Designing a minibinder for a CsbD family protein

A lone methionine stands out in this site on a CsbD family protein from an Actinomycetes bacterium, a mostly helical surface of aliphatic and charged side chains with no aromatic ring. The binder has 73 residues and meets the site with two helices. All structures here are computed, and every gain, loss or tie is likewise an estimate rather than a measurement.

Target sequence: MDSESSMTKSRIEEAKEKVQEAKETIQASKEKVDSIMEKTTGRLRDAAIAAAEAVEKAADKVEDLAEKIKEDLKKEQ

Starting binder: SEEEEELKRLREEARELVAELRRVIASGSSAASERRIRRLIRKIFRSALKIFDALERMADSLERAVEERRSSS

Predicted structure:
Amino acid sequence: MDSESSMTKSRIEEAKEKVQEAKETIQASKEKVDSIMEKTTGRLRDAAIAAAEAVEKAADKVEDLAEKIKEDLKKEQ
Amino acid sequence: SEEEEELKRLREEARELVAELRRVIASGSSAASERRIRRLIRKIFRSALKIFDALERMADSLERAVEERRSSS
């Protein structure tokens, strides 16, 4: 049994799931913000704040995921 | 790697766009500001999706590297 290879494959699968979840969250946020922008100019500041917050949270998640992937790539090389 | 360099560039772009958006919000409103805000919002989401696409490619590269190592052993 190759437990190191099995654990690495599990980590890759976990990372891909987290990337997909983050993409779905951003797409959901985009749809919400697009809806606000289409309905009214009066809510534009709210839409801008929501967009900035969503992307900042996503960037934090990206930083974490990218570091984990980079570490795993170094280990496999 | 090409994926890492691309991700770094895209992350920097997204951070700059968000910072610009926050500055425009703070500066008050006008018709010109509203057009700029709409454009920035669209750019920011587009940039974020590109970042996740690049991150997905990095994960795919890792998957390929693991499969190649297993095939070699």

Replacements are always in the binder. Each mutant is built on the best design so far and compared with it.

1. E4→L + R38→Y is predicted to bind worse than the starting design. On helix 1, L4 gives up the glutamate's contact with target K70. On helix 2, R38 lies against target M37 and L44 and hydrogen-bonds to the M37 backbone, whereas tyrosine keeps only the M37 packing. Either loss could matter.

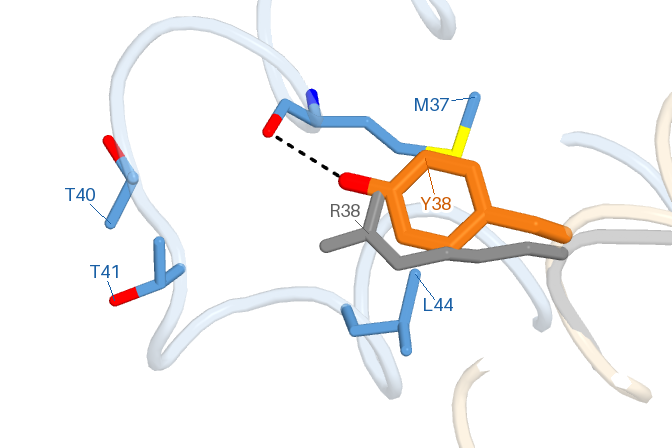
R38→Y near target M37 and L44, with the old side chain gray, the new one orange and target residues blue. Each close-up shows one of several predicted models, with close polar atoms joined by dashes; the text goes by what most predictions agree on, which may be fewer bonds.

2. R22→K + E34→D is about as likely to bind, by the model, and is not kept. Lysine preserves the salt bridge from helix 1 to target E56. On helix 2, the shorter D34 stays against target L44 and trades contact with T41 for a salt bridge to R45. Both replacements conserve charge, which may explain the tie.

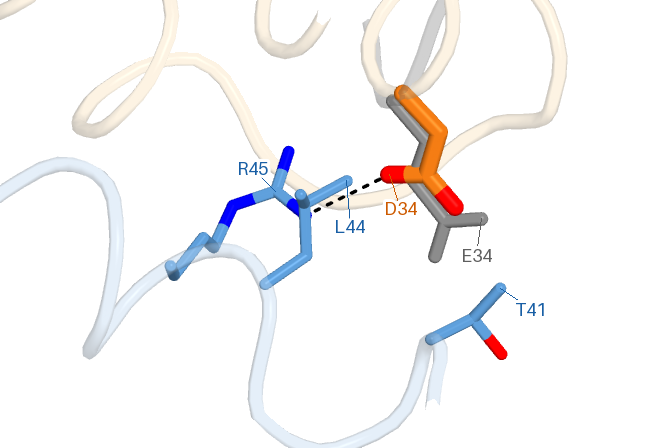
E34→D beside target T41, L44 and R45.

3. I25→L + R38→Y is expected to be a weaker binder. On helix 1, L25 still rests on target R45 and A48 and adds a backbone hydrogen bond to R45. Y38 again lacks the arginine's bond to target M37 and its contact with L44, making it the more obvious suspect.

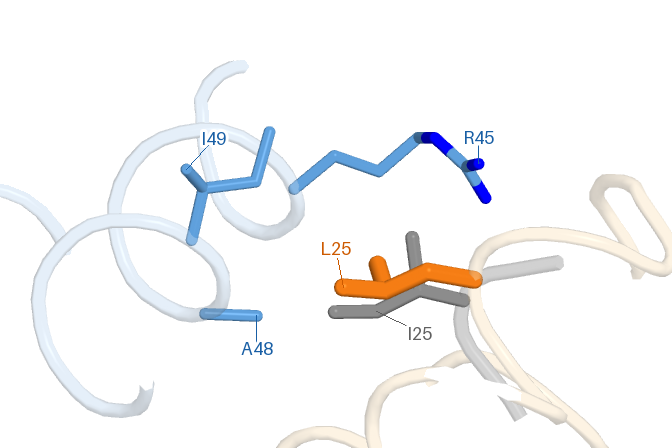
I25→L beside target R45, A48 and I49.

4. With E4→D + R38→N, the model finds binding less likely. D4 forms a salt bridge with target K70, but N38, like tyrosine, touches only target M37. Arginine's long chain and hydrogen-bonding tip seem hard to imitate here, although position 38 has not been changed alone.

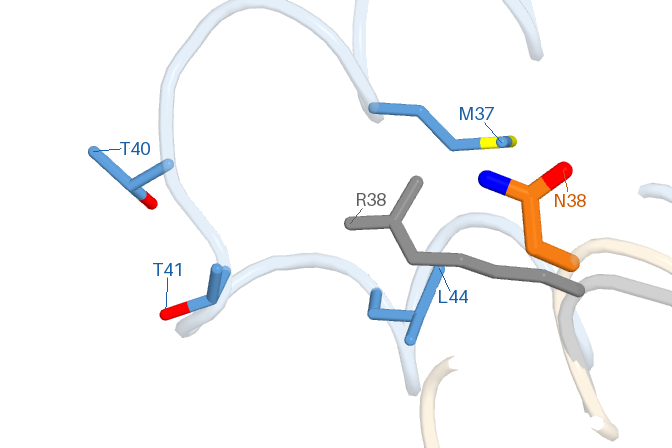
R38→N near target M37, T40, T41 and L44.

5. I25→F + A48→P is predicted to bind worse. F25 adds target L44 to the isoleucine's contacts, and P48 adds target I26 to the alanine's contact with V55, while binder I41 loses target A51. Proline lacks a backbone NH, so it may strain the middle of helix 2 enough to outweigh the extra packing.

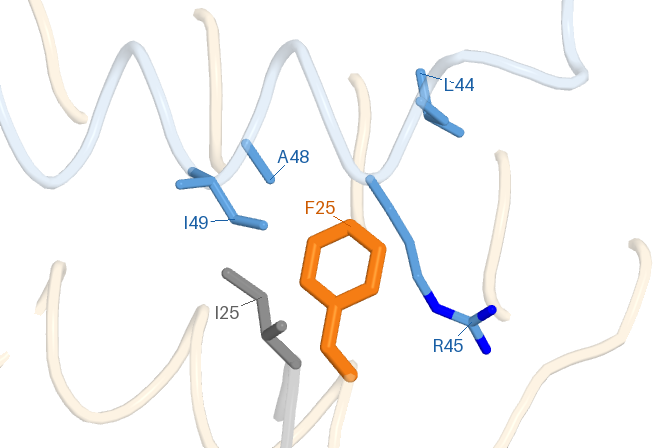
I25→F among target L44, R45, A48 and I49.

6. R11→F + R69→K gives what is expected to be a weaker binder. On helix 1, the ring at position 11 touches target A59 and E63, but loses V62 and the salt bridge to E63. Near the end of helix 2, K69 retains the salt bridge to target E76, so the missing charge at 11 is the likelier cost.

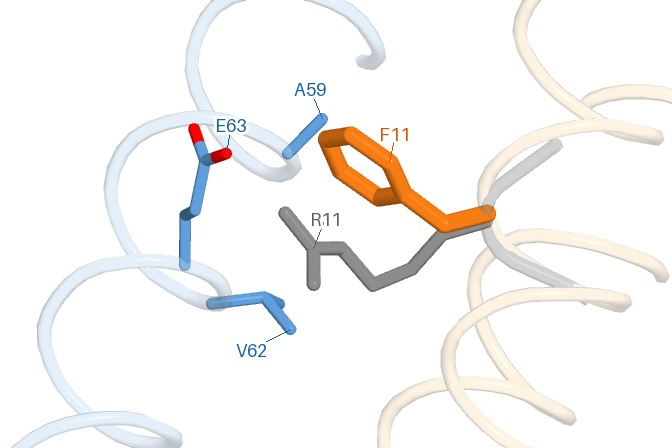
R11→F beside target A59, V62 and E63.

7. E34→D + A59→D is predicted to bind better and becomes the best design so far. D34 keeps target L44 but leaves T41. On helix 2, A59 only grazes target I12, K16 and I69, whereas D59 settles against I12 and I69. The earlier tie involving E34→D points toward D59, perhaps because it fills space and puts an acid near K16, but neither replacement is isolated.

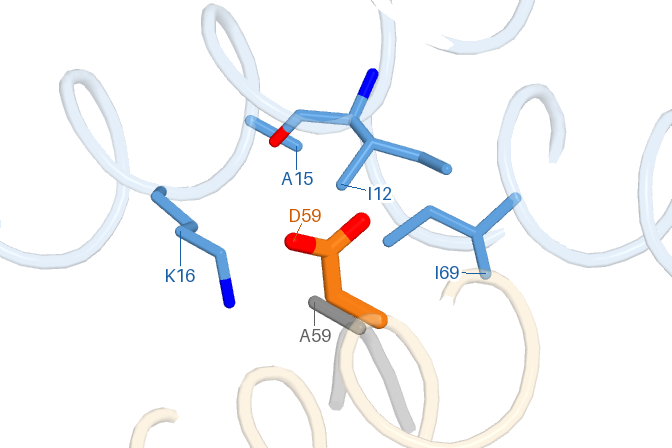
A59→D among target I12, A15, K16 and I69.

8. K8→M + A48→L is less likely to bind, by the model. M8 gives helix 1 a new contact with target A66. Binder A48 sits against target I26 and V55, but leucine lies against S29, K30 and V33 instead, and the binder shifts on the target. The larger side chain probably does not fit the alanine's space.

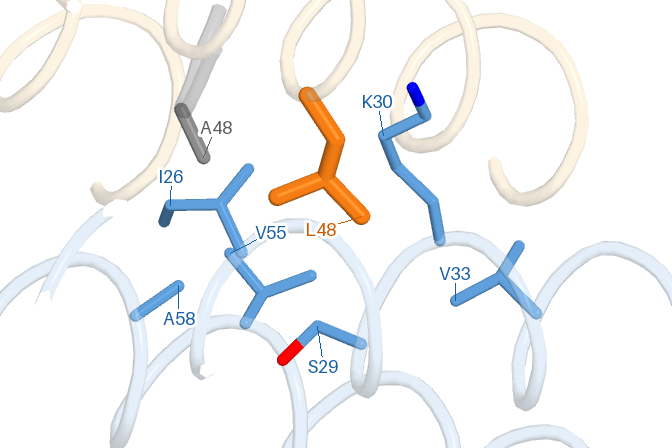
A48→L among target I26, S29, K30, V33 and V55.

9. F45→V + V66→N is predicted to bind far worse. In the middle of helix 2, F45 spans target S29, K30, V33, A51 and V55, while valine reaches only K30 and V33. N66 exchanges target E76 for I12. Removing the ring plausibly leaves a hollow between the target's helices.

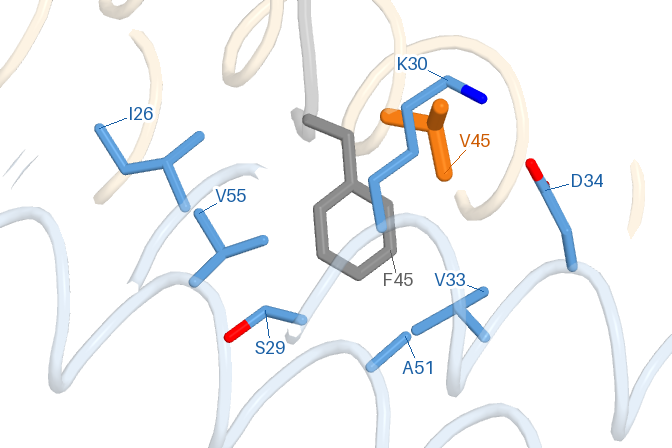
F45→V near target S29, K30, V33, A51 and V55.

10. F52→V + E63→I is expected to be a much weaker binder. Two turns beyond position 45, F52 covers target V19, A22, K23, A58 and V62, of which valine keeps only K23. I63 still touches target I12 but cannot form the salt bridge with K16. Hydrophobic packing and charge pairing are lost together, so their costs cannot be separated.

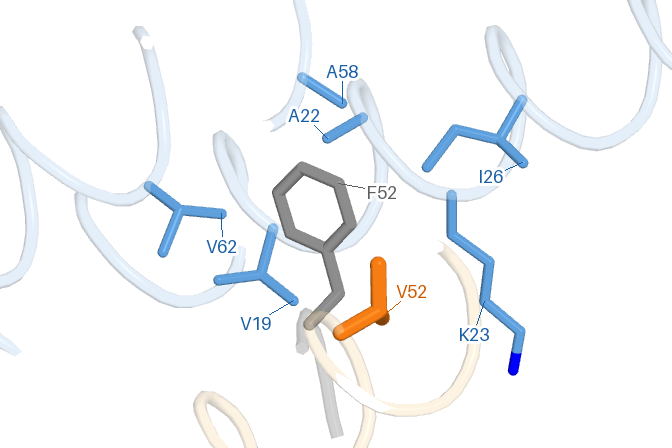
F52→V near target V19, A22, K23, A58 and V62.

11. I37→V + D53→P leaves predicted binding essentially unchanged and is not carried forward. V37 preserves the helix 2 contact with target L44. P53 loses the aspartate's salt bridge to target K23 and finds no stable partner, suggesting that this bridge is dispensable. The contacts do not explain why a helical proline is tolerated here.

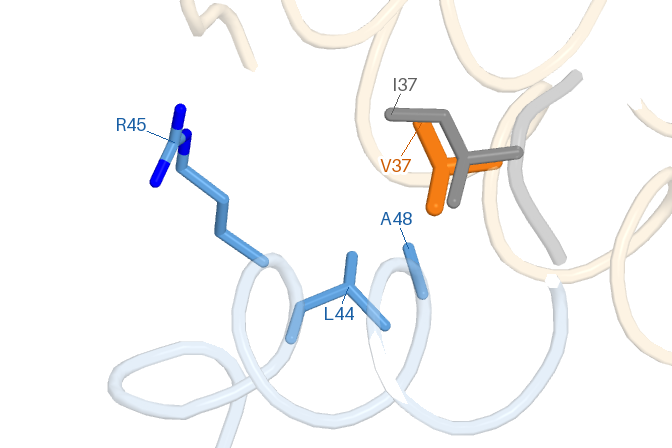
I37→V beside target L44, R45 and A48.

12. L21→Y + R38→Y is far less likely to bind, by the model, which cannot place it reliably on the target. L21 of helix 1 normally rests on target A48. Earlier mutants with Y38 still dock, so crowding by the ring at 21 is a reasonable suspicion.

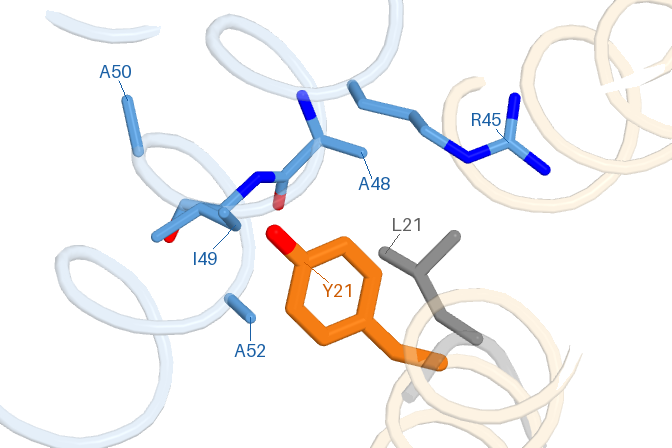
L21→Y overlaid on the earlier design's pose, near target R45, A48, I49 and A52.

13. For L62→F + R69→E, the prediction is worse binding. Late in helix 2, F62 keeps target I69 and L73 and gains K70, but loses T8, I12 and D72. E69 abandons the arginine's salt bridge with target E76, and the matching negative charges may repel.

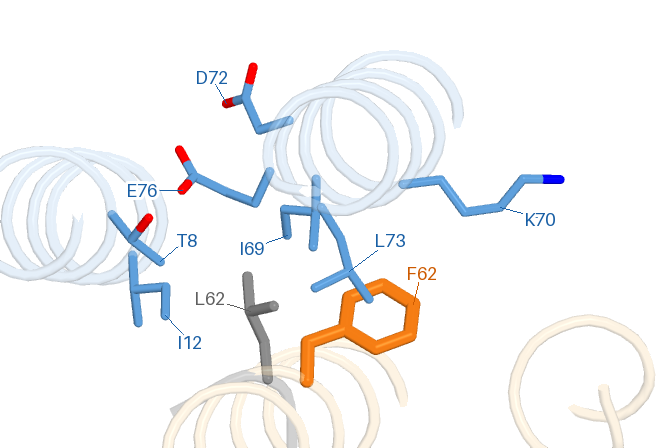
L62→F among target T8, I12, I69, K70, D72 and L73.

14. E4→D + I37→E is expected to be a far weaker binder, and its position on the target is uncertain. The original side chains touch target K70 and L44, respectively. Since an earlier mutant with D4 docks, the likelier problem is placing a charge at 37 against a hydrophobic leucine.

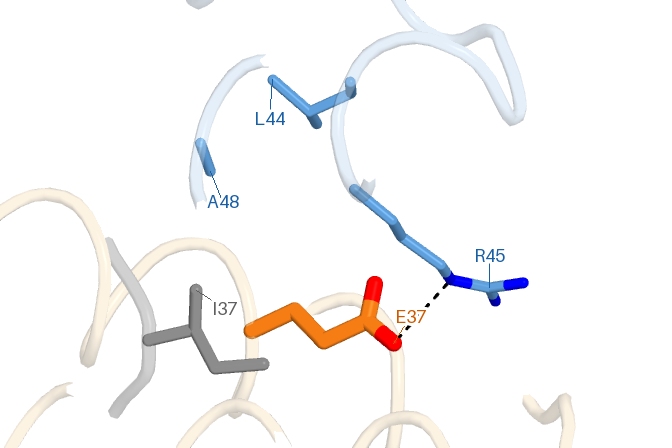
I37→E beside target L44, R45 and A48.

15. I25→L + E63→D is predicted to bind much worse. L25 keeps the backbone bond to target R45 and the contact with A48. The shorter D63 still pairs with target K16 but misses I12, while binder A65 and R69 lose packing against target E76. These modest changes do not readily explain so large a drop.

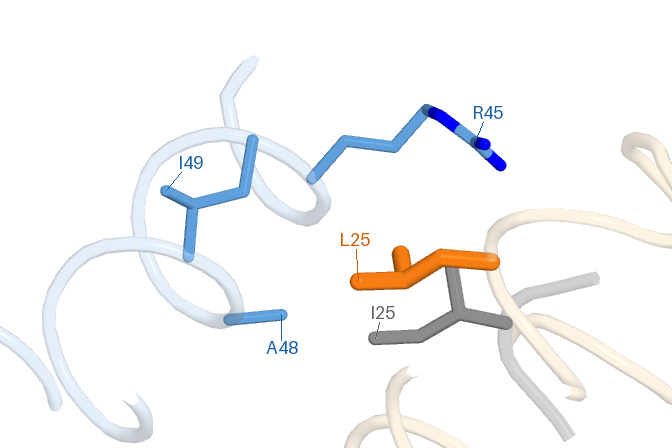
I25→L near target R45, A48 and I49.

16. F45→Y + L62→Y is more likely to bind, by the model, and becomes the best design so far. Y45 keeps most of the phenylalanine's packing, loses target V55, and hydrogen-bonds to the side chain and backbone of target S29. Y62 retains target I12, I69, D72 and L73 and hydrogen-bonds to D72. Binder D59 now forms a salt bridge with target K16. Tyrosine seems to suit hydrophobic patches with a polar rim, though the credit cannot be divided between the two.

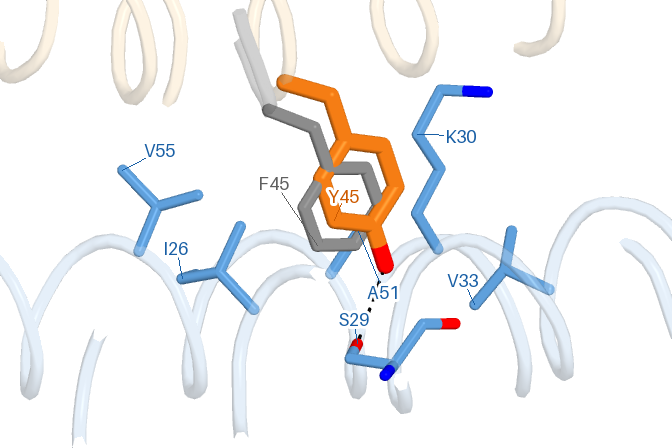
F45→Y among target S29, K30, V33, A51 and V55.

17. A48→L + A65→M is expected to be a much weaker binder. M65 reaches target I12, where alanine only brushes L73. L48 again meets target S29, K30 and V33, and the binder shifts, breaking the bonds from its R11 to target E63, its R38 to the M37 backbone and its Y45 to the S29 backbone. The repeated shift suggests that leucine acts as a wedge.

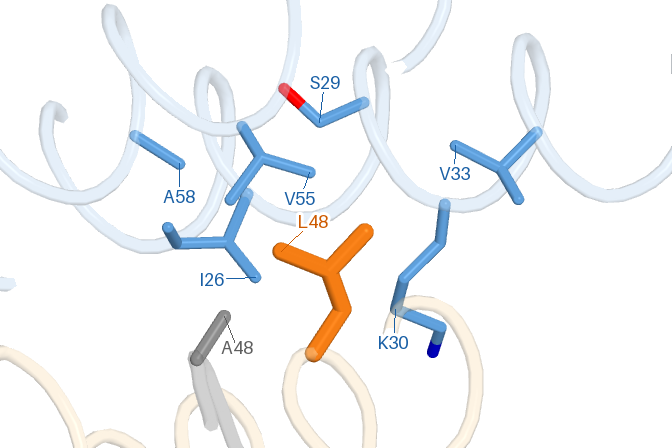
A48→L near target I26, S29, K30, V33 and V55.

18. R38→Y + L55→A is predicted to bind far worse. Y38 once more forfeits the hydrogen bond to target M37 and the contact with L44. On helix 2, L55 packs against target V19, V62, L65 and A66, but alanine touches only V62, probably leaving a cavity in this hydrophobic patch.

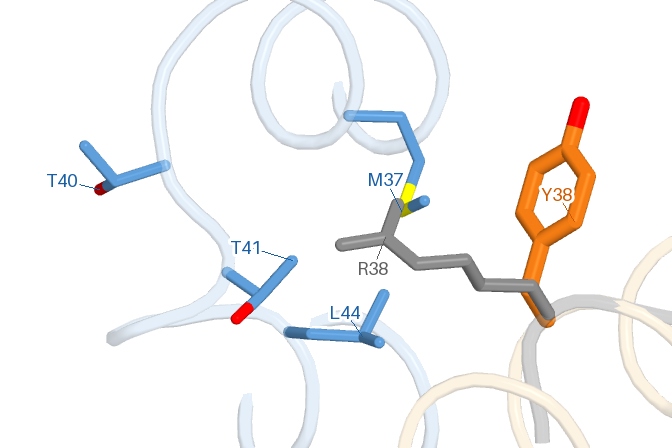
R38→Y beside target M37, T40, T41 and L44.

19. L21→F + I44→V is much less likely to bind, by the model, and no dependable arrangement emerges. L21 normally meets target A48, and I44 on helix 2 meets target V55. Both rings tried at 21 coincide with this result, suggesting limited room, although shortening I44 may contribute.

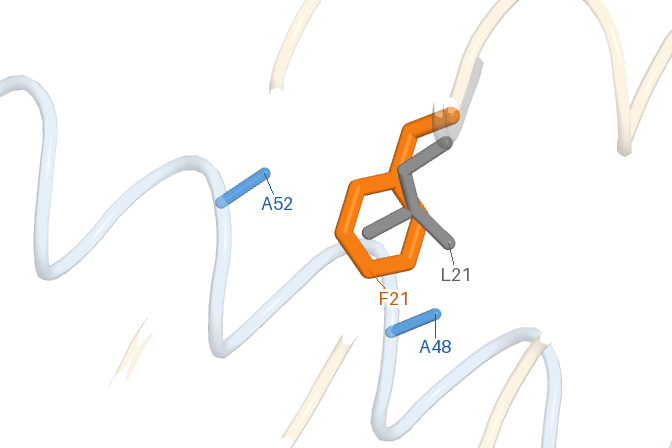
L21→F overlaid on the earlier design's pose, near target A48 and A52.

The best design overall is mutant 16, carrying E34→D + F45→Y + A59→D + L62→Y. It is predicted to bind far better than the start, and its interface is modelled with confidence.

Final binder: SEEEEELKRLREEARELVAELRRVIASGSSAASDRRIRRLIRKIYRSALKIFDALERMDDSYERAVEERRSSS

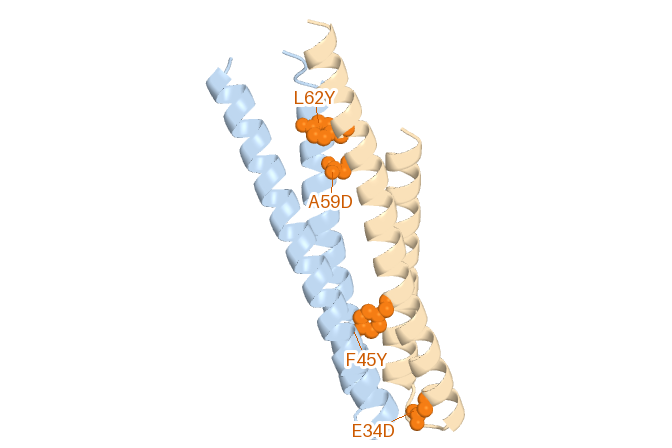
The final complex, with the target pale blue, the binder pale orange and side chains that differ from the start as orange spheres.

The predictions favor a row of large side chains along binder helix 2: tyrosine at 45 by target S29 and V33, phenylalanine at 52 over A22 and A58, leucine at 55 against V19 and L65, and tyrosine at 62 by I69 and D72. Among and beside them, they favor a small alanine at binder position 48, leucine at 21, and isoleucine or valine at 37.

Around this core, the favored binder has R38 reaching the backbone of target M37, R11 and R69 facing target E63 and E76, a positive residue at 22 facing E56, and D59 and E63 facing target K16. Because replacements come in pairs, each preference is an inference. The predictions argue against shrinking binder positions 45, 52 or 55, putting rings at 21 or leucine at 48, introducing an acid at 37 or 69, and giving up the arginines at 11 and 38.